# Mutating a minibinder against a DUF4265 protein

A tryptophan on a β-strand marks this site on the target, a DUF4265 domain-containing protein from an unclassified Frigoribacterium. Charged and aromatic side chains surround it.

Target sequence: MSSGAPRGMARLWPFKRRDAKVPGVGGGTVRTEASEAVEGATHVKVRVLLDQEDGWPDTESEGLWALPLISGDYRLENTPFFAFGMSNGDEVAVSSDADGVLWVSGVVWRRGRMTVRIITSDRDDSLEGILAEFAPLGVTGEGFQQFRLLSFDLGPESDVPAAKRLLAHGAASGRWEYEEADVSDAWLAL

Starting minibinder, 90 residues: SRREELEARRQELQQEQFDLYKKIKELAKKNPELIALVISSADMRRAMVNQLMGGEGEGVELDPELKEALEALQAAIAEEDAVDAELAAA

Predicted structure:
């Protein structure tokens, strides 16, 4: 006798449409050589303004780690949990506000990594278990347990077709919902 | 100027937090449950501290070095919040 999950919990994260990309993200061409970091540079926090819809995400902006480049742009050093249209390693333009806060104003060069995210639907799934399913495919990620959210980082080391199949299979079988926060044309053609 | 001092301190704290994140990630590698809870997002690092430290009494014993790094991260976050508040008020 089970009354079902006591909530389920209402999902806290509706999938967000991807048409709100940061300007320049659709450029398509991946630059093959990374720009040089400033000698002696330290990591800084840059912020991305988020498009909140129906209270999600529950913050107006997301902070990302970045490294200043000689070009005057910044290289992102982590995978976003909420931002669309950019991925770990991408080189972004930044502007400073009156408080000295650094705001991402656009993606200048894409570095070829991708960002895909899931929110688990099955209470029996653990974030670490799901990460373990993706790890053999060369996919790494981080979990935000409060939201049952995983953000995945895919790169040239990743078995991209297998990762997309696993994502699609999990969605079709009710294990999770996913969003393609920043993906290549090759990903979309699969 | 005071603003320049606060901005410089904010930068020092951000670098310290980045270094602590990398150390925490390395220390967590030996336990898949722990590595799954590491968050690199600069804004979400409080959630990481809660995720890793909140489970300590429920079956995941934290290595003392990892706990010390998490406590240092928590302190750096709190100091950055104070710096940010002072900058916003100026």
């Amino acid at each position: 006798m089970s009354s079902g999950a006591p909530r389920g919990m209402a999902r806290l994260w509706p999938f967000k449409r991807r048409d709100a990309k940061v300007p320049g993200v659709g450029g398509g061409t991946v630059r093959t050589e990374a720009s040089e970091a400033v000698e002696g540079a330290t990591h800084v926090k840059v912020r991305v303004l988020l498009d909140q819809e129906d209270g999600w995400p529950d913050t107006e902006s997301e902070g990302l780690w970045a490294l200043p480049l000689i070009s005057g742009d910044y290289r992102l050093e982590n995978t976003p949990f909420f931002a669309f249209g950019m991925s770990n390693g991408d080189e972004v333009a930044v502007s400073s506000d009156a408080d000295g806060v650094l705001w991402v104003s656009g993606v200048v060069w894409r570095r070829g990594r991708m960002t895909v995210r899931i929110i688990t639907s099955d209470r029996d799934d653990s974030l670490e278990g799901i990460l373990a399913e993706f790890a053999p495919l060369g996919v790494t990620g981080e979990g935000f347990q409060q939201f049952r959210l995983l953000s995945f980082d895919l790169g040239p080391e990743s078995d991209v077709p297998a990762a997309k199949r696993l994502l699609a299979h999990g969605a079709a079988s009710g294990r999770w919902e996913y969003e393609e926060a920043d993906v290549s044309d090759a990903w979309l053609a699969l | 100027s005071r603003r320049e001092e606060l901005e410089a301190r904010r930068q020092e704290l951000q670098q310290e937090q980045f270094d602590l994140y990398k150390k925490i990630k390395e220390l967590a590698k030996k336990n898949p449950e722990l590595i799954a809870l590491v968050i690199s997002s600069a804004d979400m690092r409080r959630a990481m501290v809660n995720q890793l430290m909140g489970g300590e009494g429920e079956g995941v014993e934290l290595d003392p070095e990892l706990k010390e790094a998490l406590e240092a991260l928590q302190a750096a976050i709190a100091e950055e919040d104070a710096v940010d508040a002072e900058l916003a008020a100026a």

All structures and binding outcomes here come from a predictive model, not from experiment. Each variant is made from the parent, the best design so far. Mutations always refer to the binder.

## F18Y and S41P

What do a helix 1 tyrosine and a loop proline do?

Prediction: F18Y with S41P leaves computed binding about level, so the parent stays. Tyrosine lies against target H43 and W65 just as phenylalanine does. Proline rests on W65, which serine only grazes.

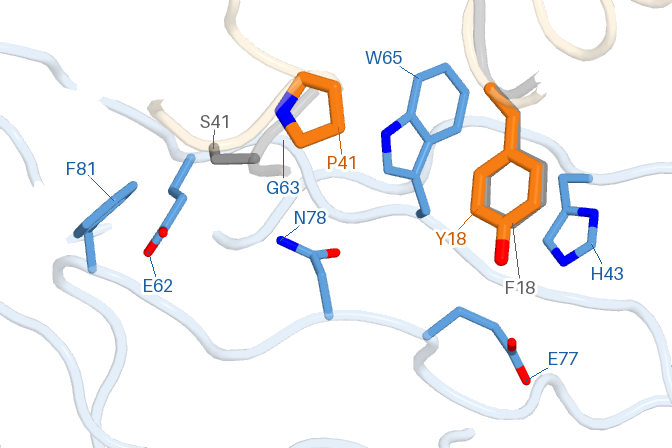
F18Y and S41P near target H43, W65 and F81, with old side chains gray, new ones orange and target residues blue. Here and below, any dashes link polar atoms that lie close in one sampled model; some don't hold up in repeat predictions, and the text doesn't count them.

## A36L and S41L

How do two loop leucines fare?

Prediction: A36L with S41L makes little computed difference and is not kept. L36 reaches target L127 and L131 but loses alanine's backbone hydrogen bond to target G143. L41 meets target F81 and F144. Gains and losses may cancel.

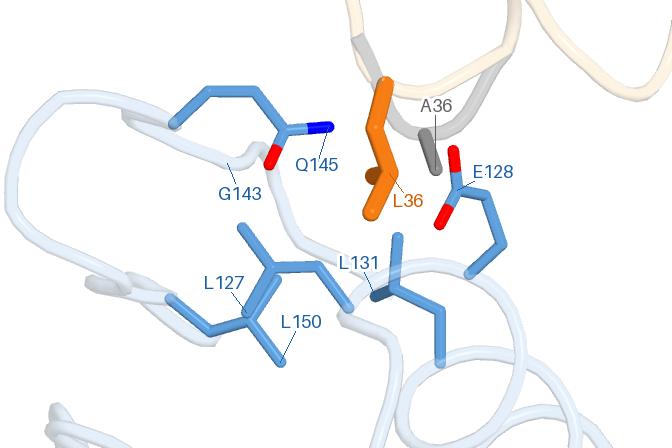
A36L beside target L127, E128 and L131.

## S40W and S41D

What if neighboring loop serines become tryptophan and aspartate?

Prediction: S40W with S41D is disfavored by the calculation. Binder S40 hydrogen-bonds to target W65 and E142, whereas tryptophan only leans on E142. D41 makes scant contact. The lost bonds are a plausible cause.

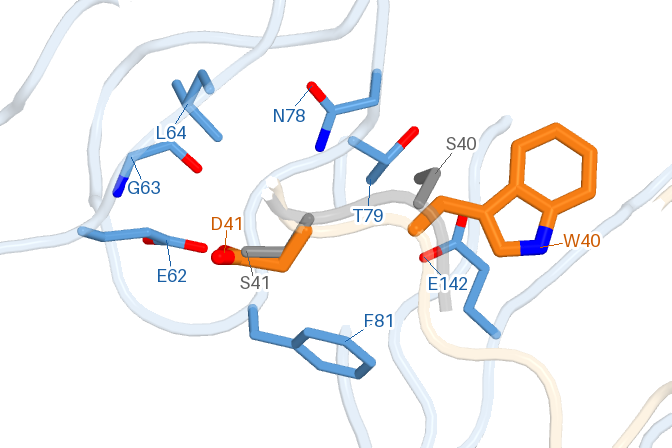
S40W and S41D near target E62, G63 and E142.

## A36G and Q51A

What follows from trimming the loop and helix 2 side chains?

Prediction: With A36G and Q51A, computed binding goes down. Glycine gives up packing on target E128 and the backbone bond to target G143, while A51 loses glutamine's hold on target Q145. Either loss could matter.

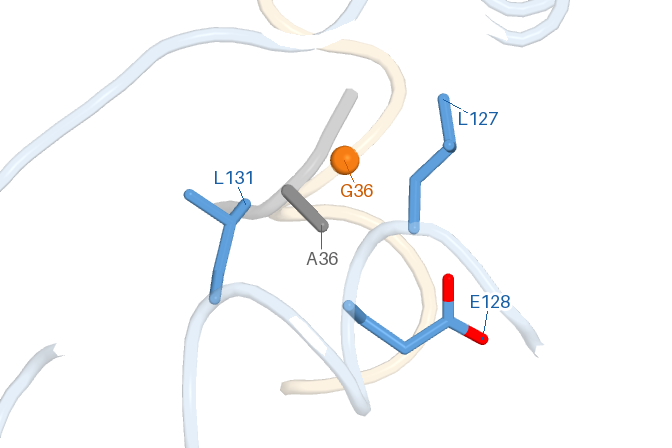
A36G beside target L127, E128 and L131.

## I35P and L87I

How do a loop proline and a helix 3 isoleucine fare?

Prediction: I35P with L87I is predicted to improve binding and becomes the parent. I87 settles against target D99, which leucine hardly reaches. P35 brushes target E128 and Q145, where isoleucine has no stable contact, and may stiffen the loop. Neither mutation can be credited alone.

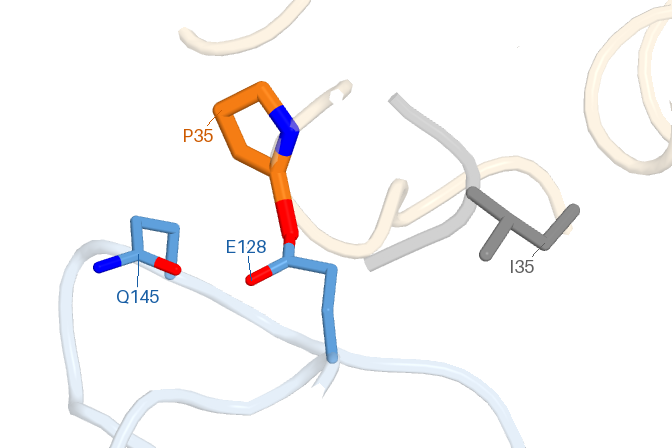
I35P near target E128 and Q145, with the old binder laid onto the new pose.

## F18D

Can an acid replace this helix 1 ring?

Prediction: F18D is strongly disfavored by the calculation, which finds no reliable placement for the binder. Phenylalanine covers target H43 and W65, and a small, charged aspartate is probably a poor partner for those rings.

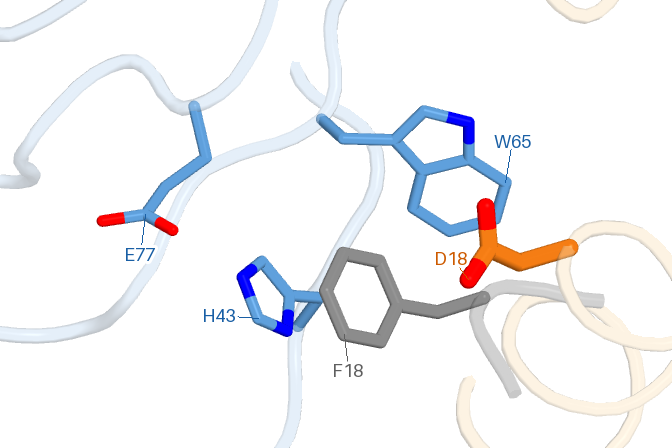
F18D beside target H43, W65 and E77.

## Q15G

Does helix 1 need this glutamine?

Prediction: Q15G leaves computed binding essentially unchanged, and the parent stays. Packing on target T42 and a hydrogen bond to the target H43 backbone fade, as does binder Q11's bond to T42. These contacts appear dispensable.

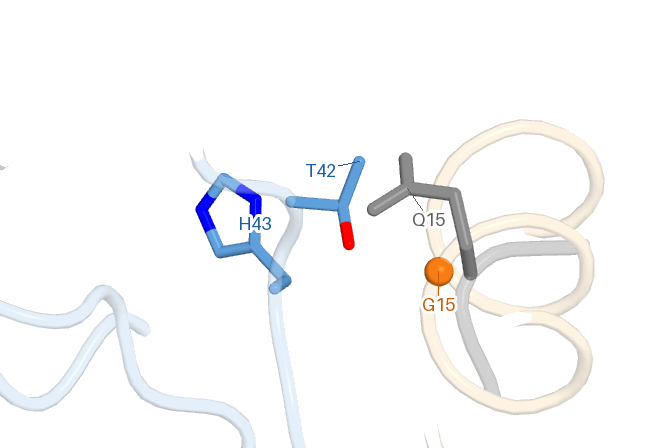
Q15G beside target T42 and H43.

## Q17N

What does shortening a helix 1 amide do?

Prediction: Q17N is predicted to impair binding. Asparagine still touches target W65 but seems too short to hydrogen-bond to target K45. Binder Y21 and K25 also lose their links to target E142, despite new loop contacts elsewhere.

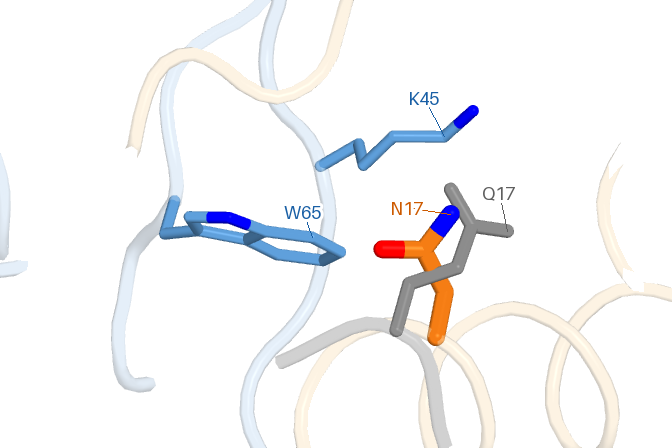
Q17N beside target K45 and W65.

## Y21V and S40W

What if helix 1 loses a ring and the loop gains one?

Prediction: Computed binding falls with Y21V and S40W. Valine abandons tyrosine's contacts with target W65 and E142. W40 makes backbone hydrogen bonds to both and adds packing on target N78, so missing bonds at position 40 cannot explain this result.

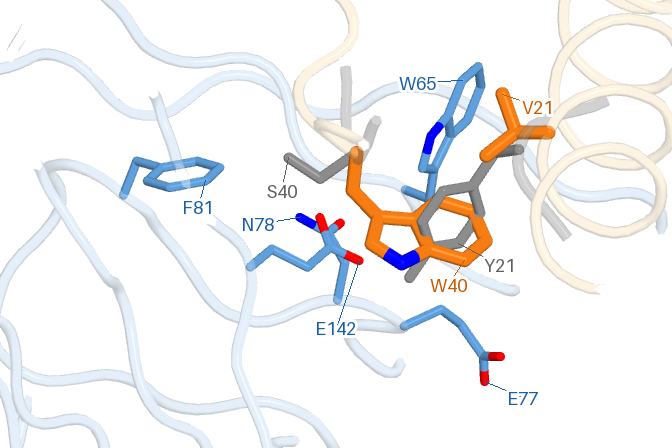
Y21V and S40W near target W65, N78 and E142.

## E80I

Can isoleucine stand in for a helix 3 glutamate?

Prediction: E80I sends computed binding sharply down, leaving no trustworthy model of the complex. Glutamate forms a salt bridge with target K45, which a nonpolar side chain cannot supply.

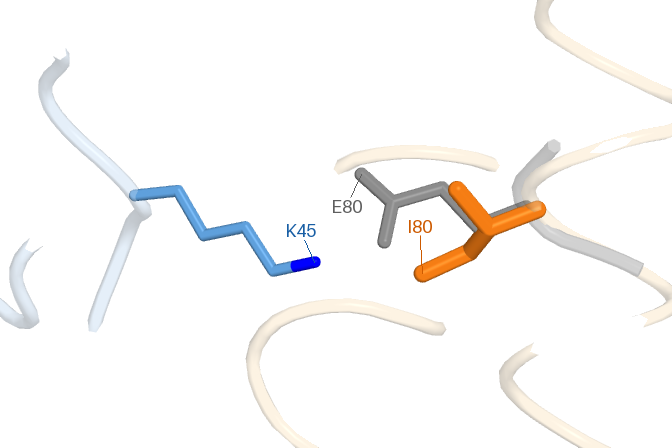
E80I near target K45, with the variant laid onto the parent's pose.

## P35Q and E80L

What about leucine there, with glutamine in the loop?

Prediction: P35Q with E80L is heavily disfavored by the calculation. Neither new residue holds a target contact. Binder D43 takes over the salt bridge with target K45, apparently without compensating for E80, though removing the proline may also contribute.

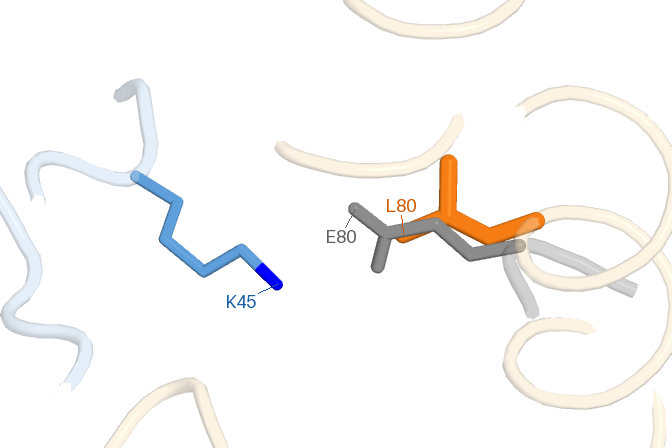
E80L near target K45.

## F18R and P32E

How are new charges in helix 1 and the loop received?

Prediction: F18R with P32E is predicted to impair binding severely, and no dependable binding arrangement emerges. P32 only skims target E128, while F18 covers target H43 and W65. Given F18D, losing the ring is the likelier cause.

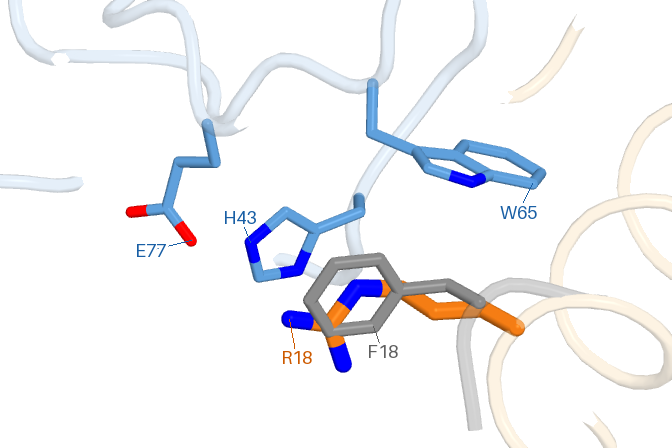
F18R beside target H43, W65 and E77.

## E80P

Does proline suit helix 3?

Prediction: With E80P, computed binding drops steeply and the binder's position becomes uncertain. Proline cannot form glutamate's salt bridge with target K45 and may also distort the helix. The missing charge is common to every replacement here.

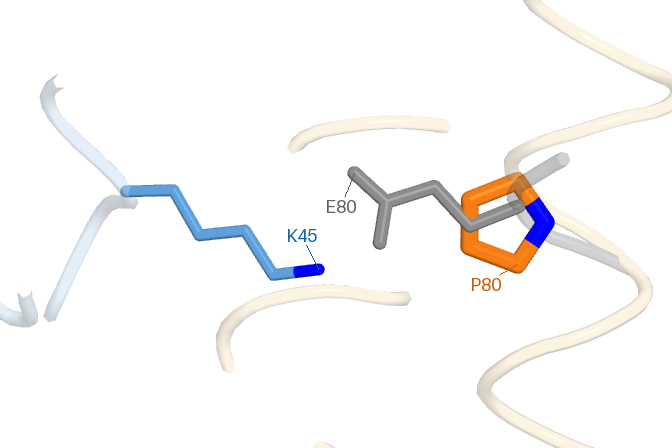
E80P near target K45, with the variant laid onto the parent's pose.

## V38P

Does proline suit the middle of the loop?

Prediction: V38P is favored by the calculation and joins the parent. Valine contacts target G143 and F144, with a backbone hydrogen bond to G143. Proline instead sits against target F81, and binder I39 gains a backbone bond to target E142. A better-seated loop may outweigh the polar contacts lost by binder Q17, Y21 and K25.

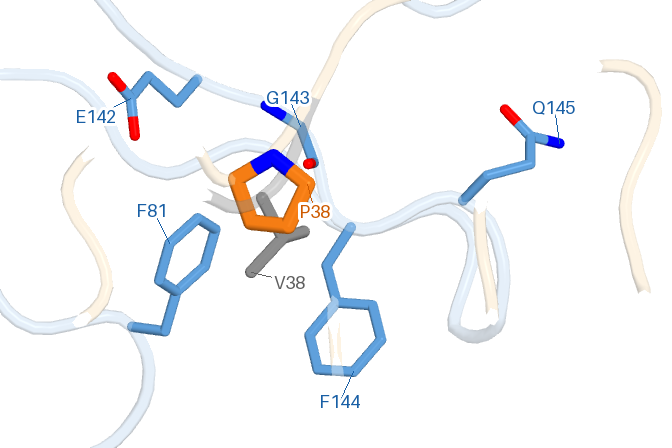
V38P among target F81, E142, G143 and F144.

## Q14L and S40Y

What do a helix 1 leucine and a loop tyrosine change?

Prediction: Q14L with S40Y greatly lowers computed binding. L14 trades a hydrogen bond to the target K45 backbone for packing on target W65. Y40 touches target N78, T79 and E142 without serine's hydrogen bonds. Packing seems a poor substitute, though the two effects cannot be separated.

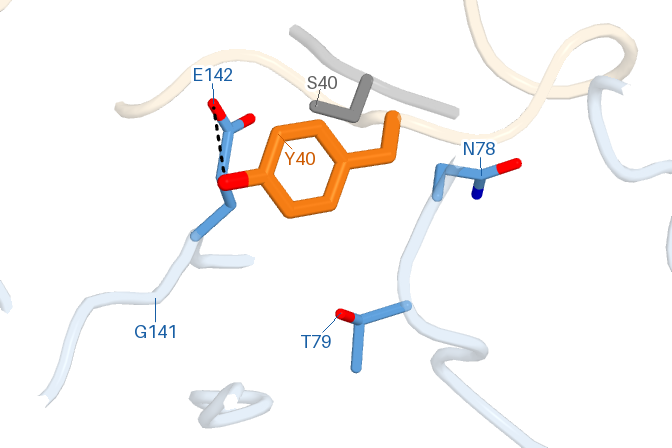
S40Y beside target N78, T79 and E142.

## K29D and D81E

Do helix positions off the interface matter?

Prediction: With K29D and D81E, computed binding goes up, and both are carried forward. Neither position steadily touches the target before or after, so direct contacts offer no explanation. Elsewhere, binder Q15, Q17 and K25 gain polar links to target H43, K45 and E142, respectively, possibly an indirect effect.

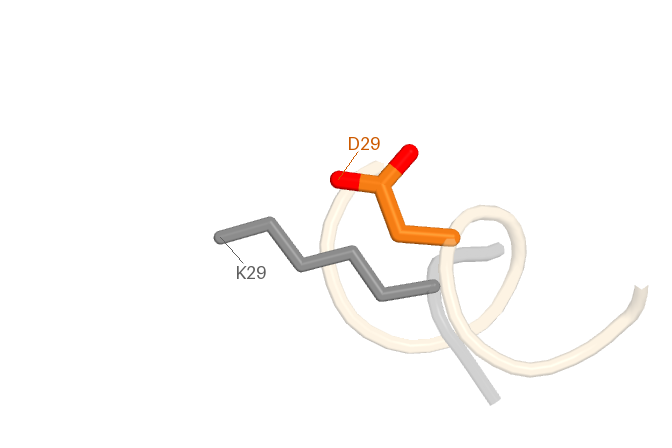
K29D, with no target residue close enough to draw.

## A36N and I39N

How does the loop take two asparagines?

Prediction: The calculation strongly disfavors A36N with I39N. N36 keeps a backbone bond to target E128 but loses packing there and on target L127. N39 touches target F81 in place of a backbone bond to target E142. The added polarity may unseat the loop.

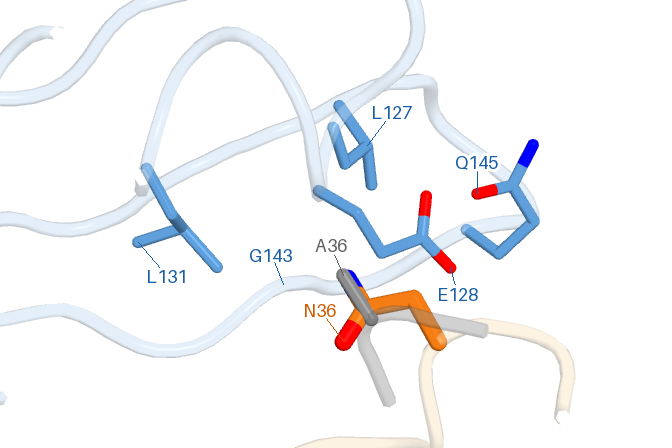
A36N beside target L127, E128 and L131.

## Q17W and A42D

What comes of a helix 1 tryptophan and a loop aspartate?

Prediction: Q17W with A42D is predicted to impair binding greatly. W17 keeps contact with target W65 but loses the hydrogen bond to target K45. D42 gains a salt bridge with target R47 yet gives up alanine's fit against target G63, L64 and W65, a spot that may be too tight for it.

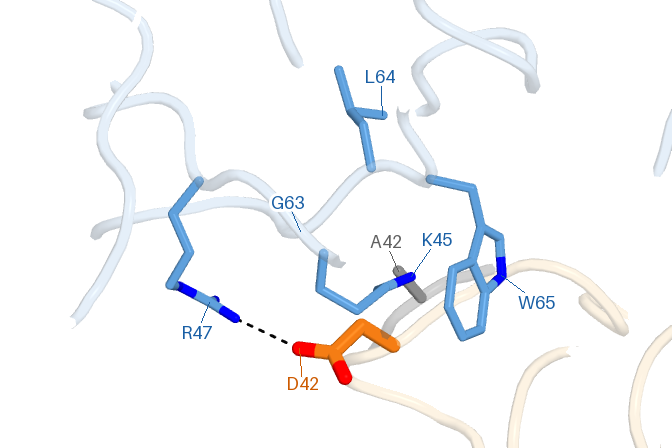
A42D among target K45, R47, G63, L64 and W65.

## The final design

The best design carries K29D, I35P, V38P, D81E and L87I. Its predicted binding is far better than that of the starting design, and its interface is modelled with confidence.

Final sequence: SRREELEARRQELQQEQFDLYKKIKELADKNPELPALPISSADMRRAMVNQLMGGEGEGVELDPELKEALEALQAAIAEEEAVDAEIAAA

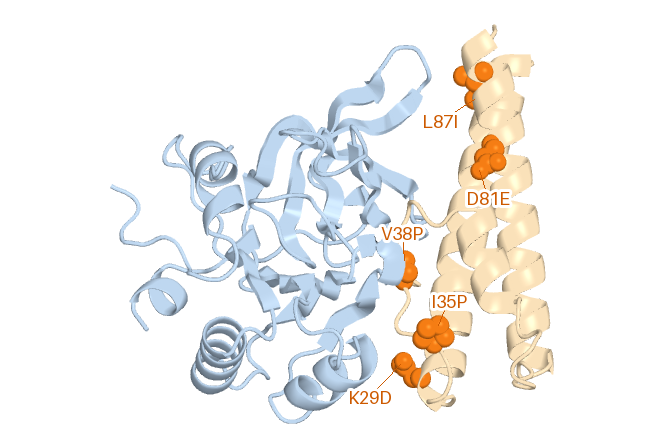
The final complex, with the target pale blue, the binder pale orange and mutated side chains as orange spheres.

## What this target wants

The predictions favor an aromatic ring at binder position 18, phenylalanine or apparently tyrosine, against target H43 and W65. They also favor glutamate at 80, paired with target K45, and glutamine at 17, long enough to reach that lysine. Charge at 18 and nonpolar residues at 80 are strongly disfavored, whereas position 15 tolerates glycine.

In the binder loop, the calculation prefers proline at 38, against target F81 and F144. Paired mutations give less certain support for alanine at 36 and 42, isoleucine at 39 and serine at 40, along with Q14 and Y21 in helix 1. The predictions argue against bulky rings at 40, and against giving up a close-fitting loop or its hydrogen bonds merely to add a new contact.